# A helical minibinder against a DUF47 family protein

A tyrosine on one of the target's helices offers a binder both an aromatic ring and a polar hydroxyl. The target is a bacterial DUF47 family protein, and the binder is a 76-residue, two-helix miniprotein.

Target: MAITPLQLNSLITEARKARQALDKVLDYADLISKYAKDLPDEVGKLESGIRDCASEIERQIEEIRYHIYTVLNGMSVDPDEVKNAADKLLLYQGDISQIIEWVEEQKKGHEENSYWWRYWQAVSEVLRKRK

Starting binder: MKRRKRRRRRRDRERLRRRIERVAESYERALEPFEEGIEVVSSSGGEDNEELIKILEELYEIFKEQYDEFVKLFKQ

Folding the sequences together gives this model.
Amino acid sequence: MAITPLQLNSLITEARKARQALDKVLDYADLISKYAKDLPDEVGKLESGIRDCASEIERQIEEIRYHIYTVLNGMSVDPDEVKNAADKLLLYQGDISQIIEWVEEQKKGHEENSYWWRYWQAVSEVLRKRK
Amino acid sequence: MKRRKRRRRRRDRERLRRRIERVAESYERALEPFEEGIEVVSSSGGEDNEELIKILEELYEIFKEQYDEFVKLFKQ
Repeated sequence: MAITPLQLNSLITEARKARQALDKVLDYADLISKYAKDLPDEVGKLESGIRDCASEIERQIEEIRYHIYTVLNGMSVDPDEVKNAADKLLLYQGDISQIIEWVEEQKKGHEENSYWWRYWQAVSEVLRKRK
Repeated sequence: MKRRKRRRRRRDRERLRRRIERVAESYERALEPFEEGIEVVSSSGGEDNEELIKILEELYEIFKEQYDEFVKLFKQ
């Protein structure tokens, strides 16, 4: 099955959540150090193991993020999807100039020439032709 | 598009899926030390045991939730 840009975006979101979770893990590891001063060495080894696991998972997540962007930014924007997006936007709001402004703002949230930048640029172009 | 571009994108997506699977496996392996650590703390005396057990349980939940999320992605 072909993976879609939206599915790739979902993976990026999960990667971000995982990074945030790893930040919490490191905060808790610091608390283990605080509370474990008088406990057996096994607890200290657990803390070290937690940090090592978090570092390895973080590295793996960075590899996934890089891979996702490589795949996503190599994809072509589908003109039918762009037309459908423009049609849907016009159904929800009547002021085409405000819709174009909103679309340009979405575009600015992405690196130039990335997939989503090119997607929103194409949507903007369709809307401008209909204005 | 071209058939050759479609095959390359398929191989790229298969590699991505395998990377996601490896993350899930890493989370799964991380869960085992927490269970052992909770047993060690539970068997030890000390005023801080309840707080430390709570911290370990929160860490377990974080890793378990991430494992479950990556398993879902991998199985799709």

All structures and outcomes here are computed predictions, with no experimental confirmation. Each mutant is built on and compared with the template, the best design so far. Mutations always belong to the binder.

## The central helices and the Y35 end

Q: Binder A30 rests on target C53, and binder E58 on target Y28. Is A30S+E58K predicted to bind more tightly?

A: No, predicted binding is weaker, and the mutant cannot be placed reliably. Reversing the charge beside Y28 may matter, but neither mutation is tested alone.

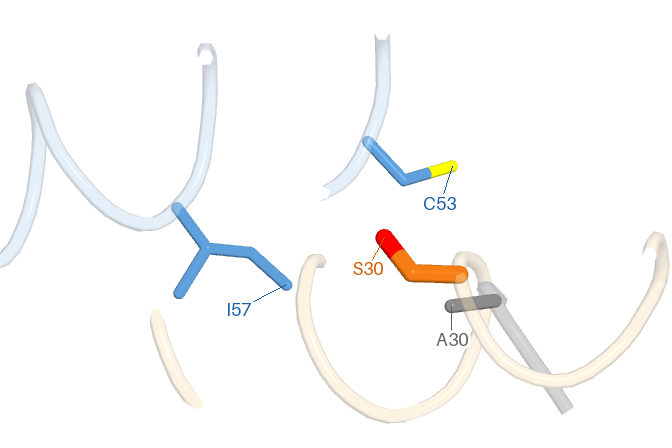
A30S near target C53 and I57, overlaid on the template's pose, with the old side chain gray, the new one orange and target residues blue. Dashes in these pictures mark polar contacts in a single prediction; the text follows the consensus of the predictions, so the two can differ.

Q: Binder S44 grazes target L39 and P40, while binder Q66 lies against target A18 and A21. Does S44M+Q66F hurt predicted binding?

A: Yes, it suffers, and no dependable complex emerges. A phenylalanine may be too bulky where the helix approaches these alanines.

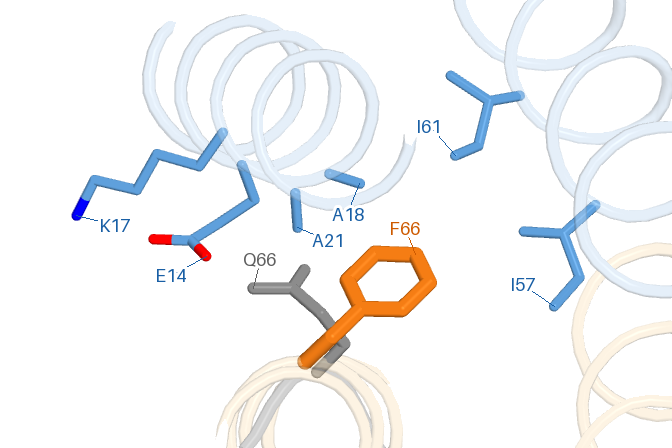
Q66F overlaid on the template's pose, near target E14, A18 and A21.

Q: Binder R13 meets target I3, S44 skims the edge, and I55 nestles among target Y28, L31, I32 and Y35. Is R13I+S44W+I55L a predicted improvement?

A: No, a step backward, with an uncertain pose. Leucine matches isoleucine in size but branches differently, which might spoil a close fit.

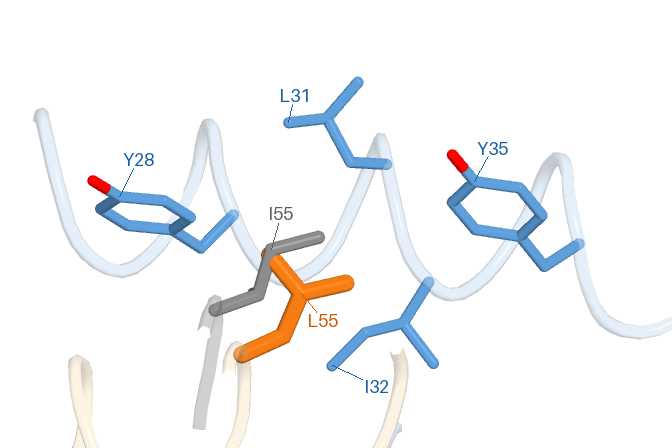
I55L among target Y28, L31, I32 and Y35.

Q: Binder L52 contacts target I32, Y35 and L39, near the lightly engaged binder S44. Would S44Q+L52W make the modelled complex more or less stable?

A: Less stable, with no convincing placement. Tryptophan could overfill this patch, although every mutant enlarging S44 also loses.

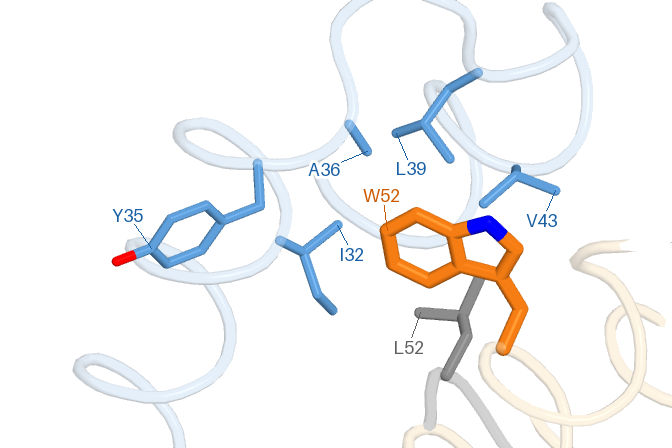
L52W beside target I32, Y35 and L39.

Q: Binder loop residue D48 leans on target Y35, and E58 on target Y28. Should we expect tighter binding from D48I+E58L?

A: No, weaker binding is expected, and the pose is unresolved. Greasy side chains may be poor substitutes at these probably exposed positions.

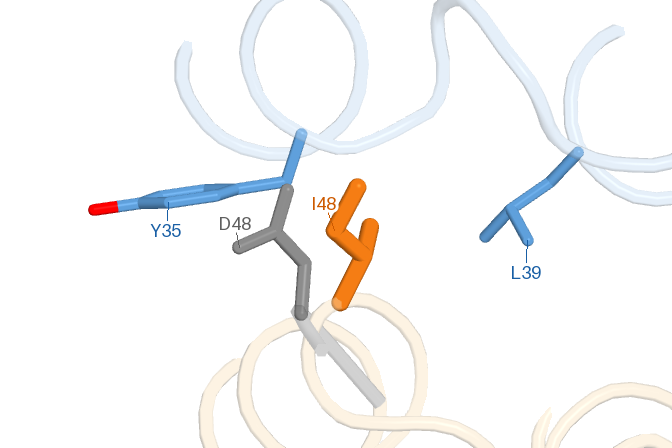
D48I overlaid on the template's pose, near target Y35 and L39.

Q: Binder R15 touches target H67, I55 sits between the target's tyrosines, and F70 covers target A18. Does R15H+I55V+F70Y harm predicted binding?

A: Yes, and the binder finds no trustworthy position. Valine could leave a gap, or tyrosine could bury an unpaired hydroxyl.

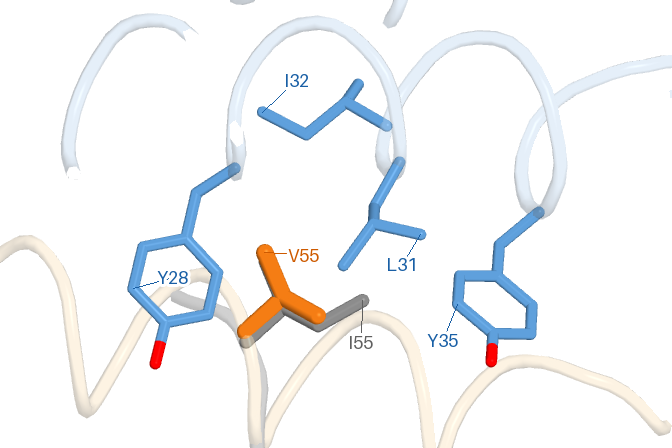
I55V among target Y28, L31, I32 and Y35.

Q: Binder E51 and E58 lie against target Y35 and Y28, respectively. Is E51R+E58R predicted to improve on the template?

A: No, it falls behind, without a reliable pose. Mutants replacing E58 with lysine, leucine or arginine all lose, suggesting that glutamate is useful here, though each carries another mutation.

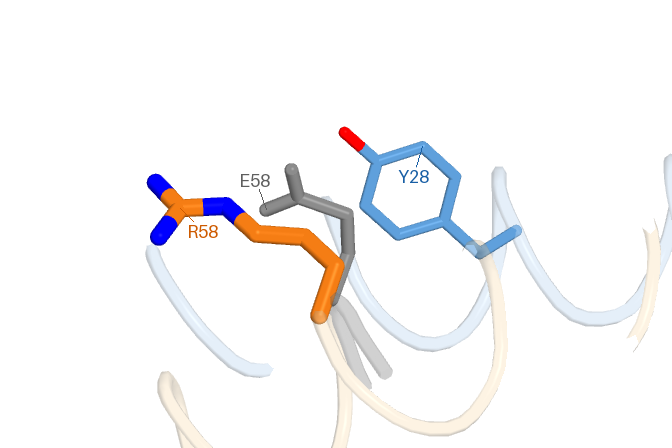
E58R beside target Y28.

## The L11 end and the flanking surfaces

Q: Binder A30 contacts target C53, G37 brushes target L46, and L73 meets target L11 and E14. How would A30N+G37S+L73W affect modelled stability?

A: The complex is more stable, and this becomes the template. N30 keeps C53, S37 settles against L46, and W73 keeps L11 but leaves E14. Binder F63 gains target C53, while binder I62 loses target A21 and K24. Fuller packing is plausible, but the credit cannot be divided. Position 30 evidently tolerates a polar residue.

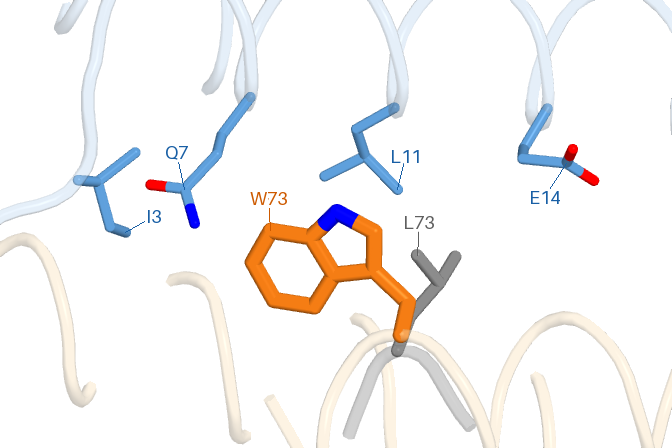
L73W near target I3, Q7, L11 and E14.

Q: Binder V23 fits against target Q60 and I64, and Q66 against target A18 and A21. Is V23Y+Q66M predicted to bind more tightly?

A: No, predicted binding is far weaker, with no credible pose. Tyrosine may crowd the opposing helix, and both mutants giving position 66 a hydrophobic replacement lose.

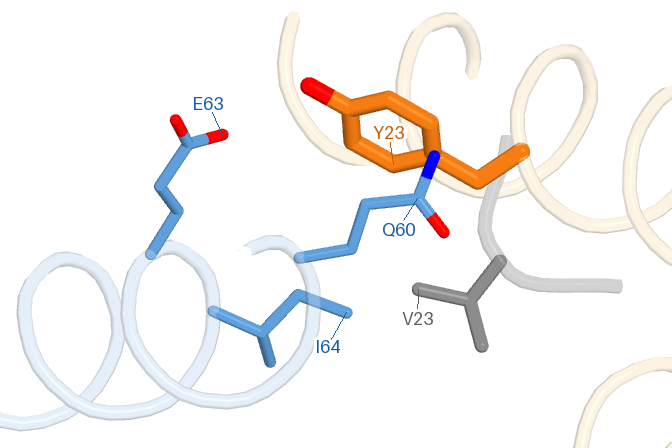
V23Y overlaid on the template's pose, near target Q60, E63 and I64.

Q: Binder R15 now only grazes target H67, and E51 rests on target Y35. Does R15L+E51I hurt predicted binding?

A: No, it is essentially neutral, so the template stays. Both new residues keep those contacts, although binder I55 loses Y35. Neither charge appears essential.

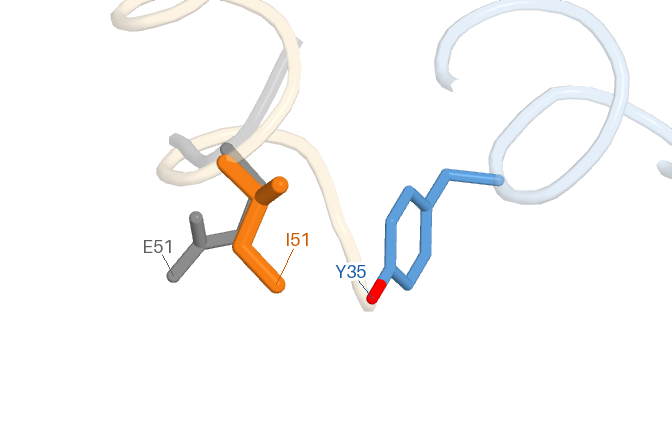
E51I beside target Y35.

## The Y35 patch and the I57–H67 stretch

Q: Binder V23 contacts target Q60 and I64, while L52 reaches target I32, Y35, A36 and L39. Is V23I+L52I a predicted improvement?

A: Yes, and both mutations carry forward. I23 additionally reaches target I61, whereas I52 retains only Y35 and L39. The extra carbon at 23 may fill space without tyrosine's bulk, though it is not tested alone.

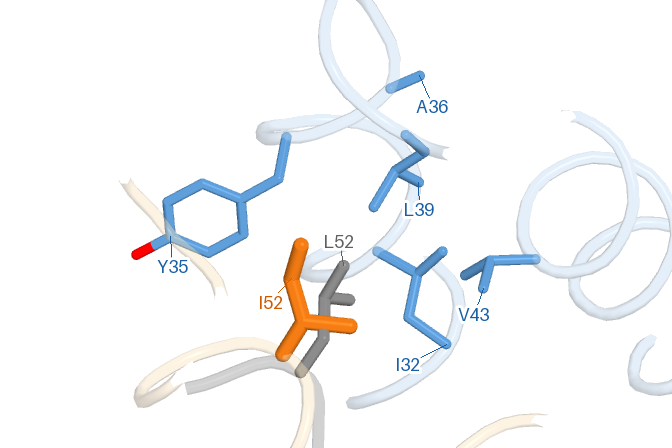
L52I near target I32, Y35, A36 and L39.

Q: Binder E36 has no lasting target contact, I52 meets target Y35 and L39, and I55 fills the neighboring patch. Would E36D+I52N+I55V raise or lower modelled stability?

A: The complex is much less stable, and its arrangement is uncertain. Making 52 polar while shrinking 55 probably undermines the hydrophobic cluster.

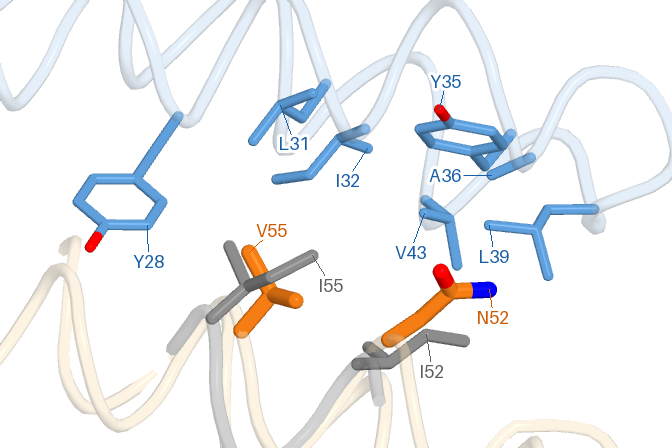
I55V+I52N near target Y28, I32, Y35 and L39.

Q: Binder R10 brushes target M1 and A2, Y27 lies on target I57, and E36 makes no regular contact. Is R10E+Y27F+E36M expected to bind more tightly?

A: No, predicted binding is essentially unchanged, and the template stays. F27 adds target A18 and L22, and binder W73 hydrogen-bonds to the backbone of target Q7. Neither E10 nor M36 engages steadily. The added contacts bring no clear gain.

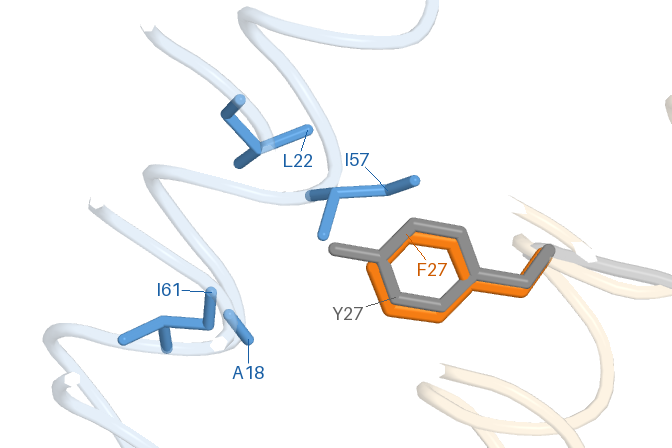
Y27F among target A18, L22, I57 and I61.

Q: Binder R19 forms a salt bridge with target E63, hydrogen-bonds to H67 and packs against I64 and H67. Binder D48 leans on target Y35. Does R19A+D48N hurt predicted binding?

A: No, it helps greatly and becomes the template. A19 simply touches E63, while N48 keeps Y35 and adds a hydrogen bond to its backbone. Asparagine's amide can donate such a bond, unlike aspartate or isoleucine.

Binder R13 and L16 gain target V71, and binder D12 shifts from V71 to T70. Binder S26 and Q66 lose target I57 and A21, respectively. Removing the long arginine may let the helix reseat, but either mutation could drive the gain.

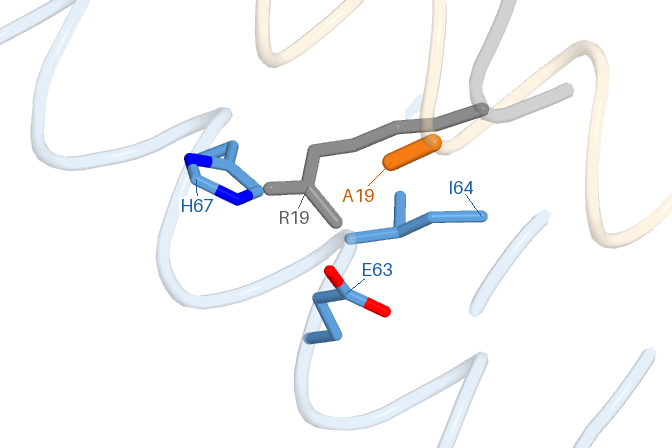
R19A near target E63, I64 and H67.

## The second helix, from V25 to L11

Q: Binder L59 contacts target V25, Y28 and I50, and W73 covers target Q7 and L11. Is L59I+W73I a predicted improvement?

A: No, a large step backward. I59 keeps the same partners, while I73 trades Q7 for S10 and E14. Binder R13 loses target I3, and binder L16 loses L11. New polar bonds from binder S26 and R29 to target E56 do not compensate. The broad tryptophan ring may help seat this end, though L59I could also contribute.

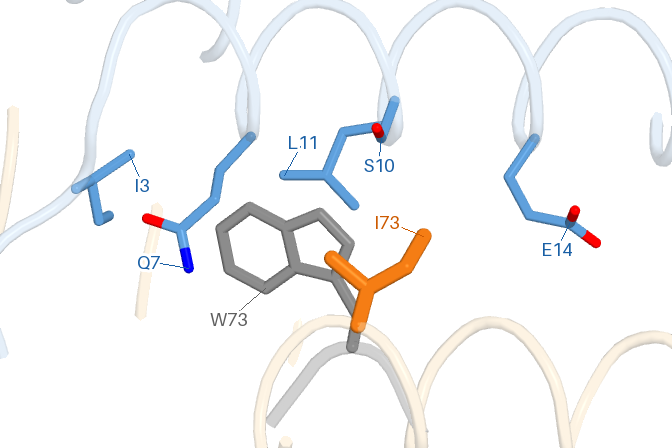
W73I near target Q7, S10, L11 and E14.

Q: Binder F63 spans target V25, C53 and I57, while Q76 skims target M1 and Q7. What would F63M+Q76H do to modelled stability?

A: The complex is far less stable. M63 keeps only C53, and H76 has no consistent partner. Binder I62 slips from target V25 to K24, R13 loses target I3, and the bonds to target E56 appear again. Losing the ring that bridges the target's helices is the likelier cause.

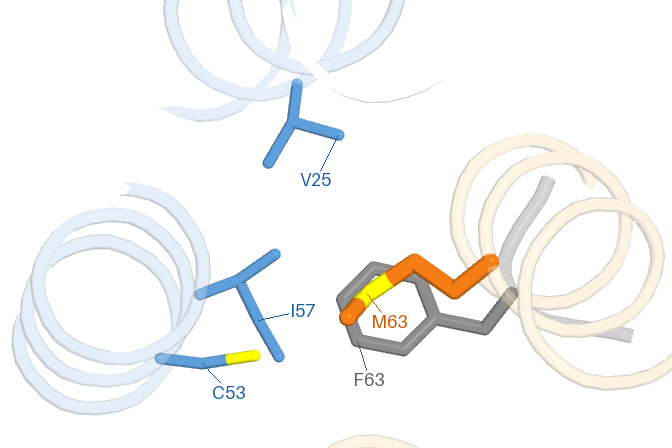
F63M among target V25, C53 and I57.

## What this target wants

The best design carries R19A+V23I+A30N+G37S+D48N+L52I+L73W. It is predicted to bind far better than the starting binder, with a confidently modelled interface.

Final binder: MKRRKRRRRRRDRERLRRAIERIAESYERNLEPFEESIEVVSSSGGENNEEIIKILEELYEIFKEQYDEFVKWFKQ

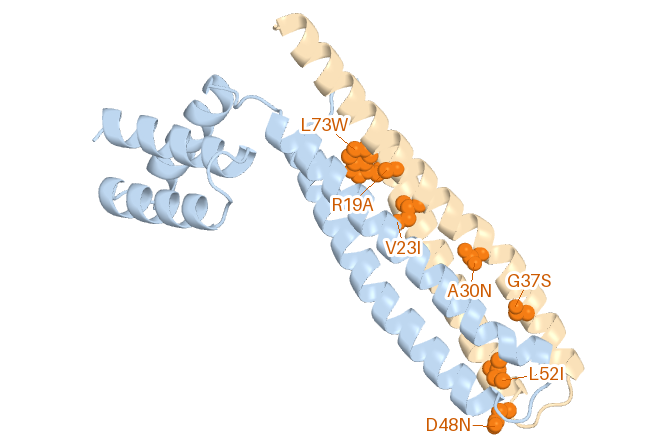
The final complex, with the target pale blue, the binder pale orange and side chains that differ from the start as orange spheres.

The predictions favor a long, closely fitted hydrophobic seam. Binder L16 and I23 meet the target helix bearing I61, I64 and I68. Binder I52, I55 and L59 supply aliphatic packing from Y35 to V25. Large aromatics suit 63, between target V25 and I57, and 73, over target L11.

Around that seam, they favor a small residue at 19, asparagine at 48 to bond with the backbone of target Y35, and polar N30 and S37 against target C53 and L46. E58 and Q66 are best retained, while 15 and 51 look permissive.

The predictions discourage bulky aromatics at 23 and 52, a polar residue at 52, shrinking or reshaping I55, enlarging S44, and removing the rings at 63 or 73. Every mutation comes with others, so these preferences remain inferences.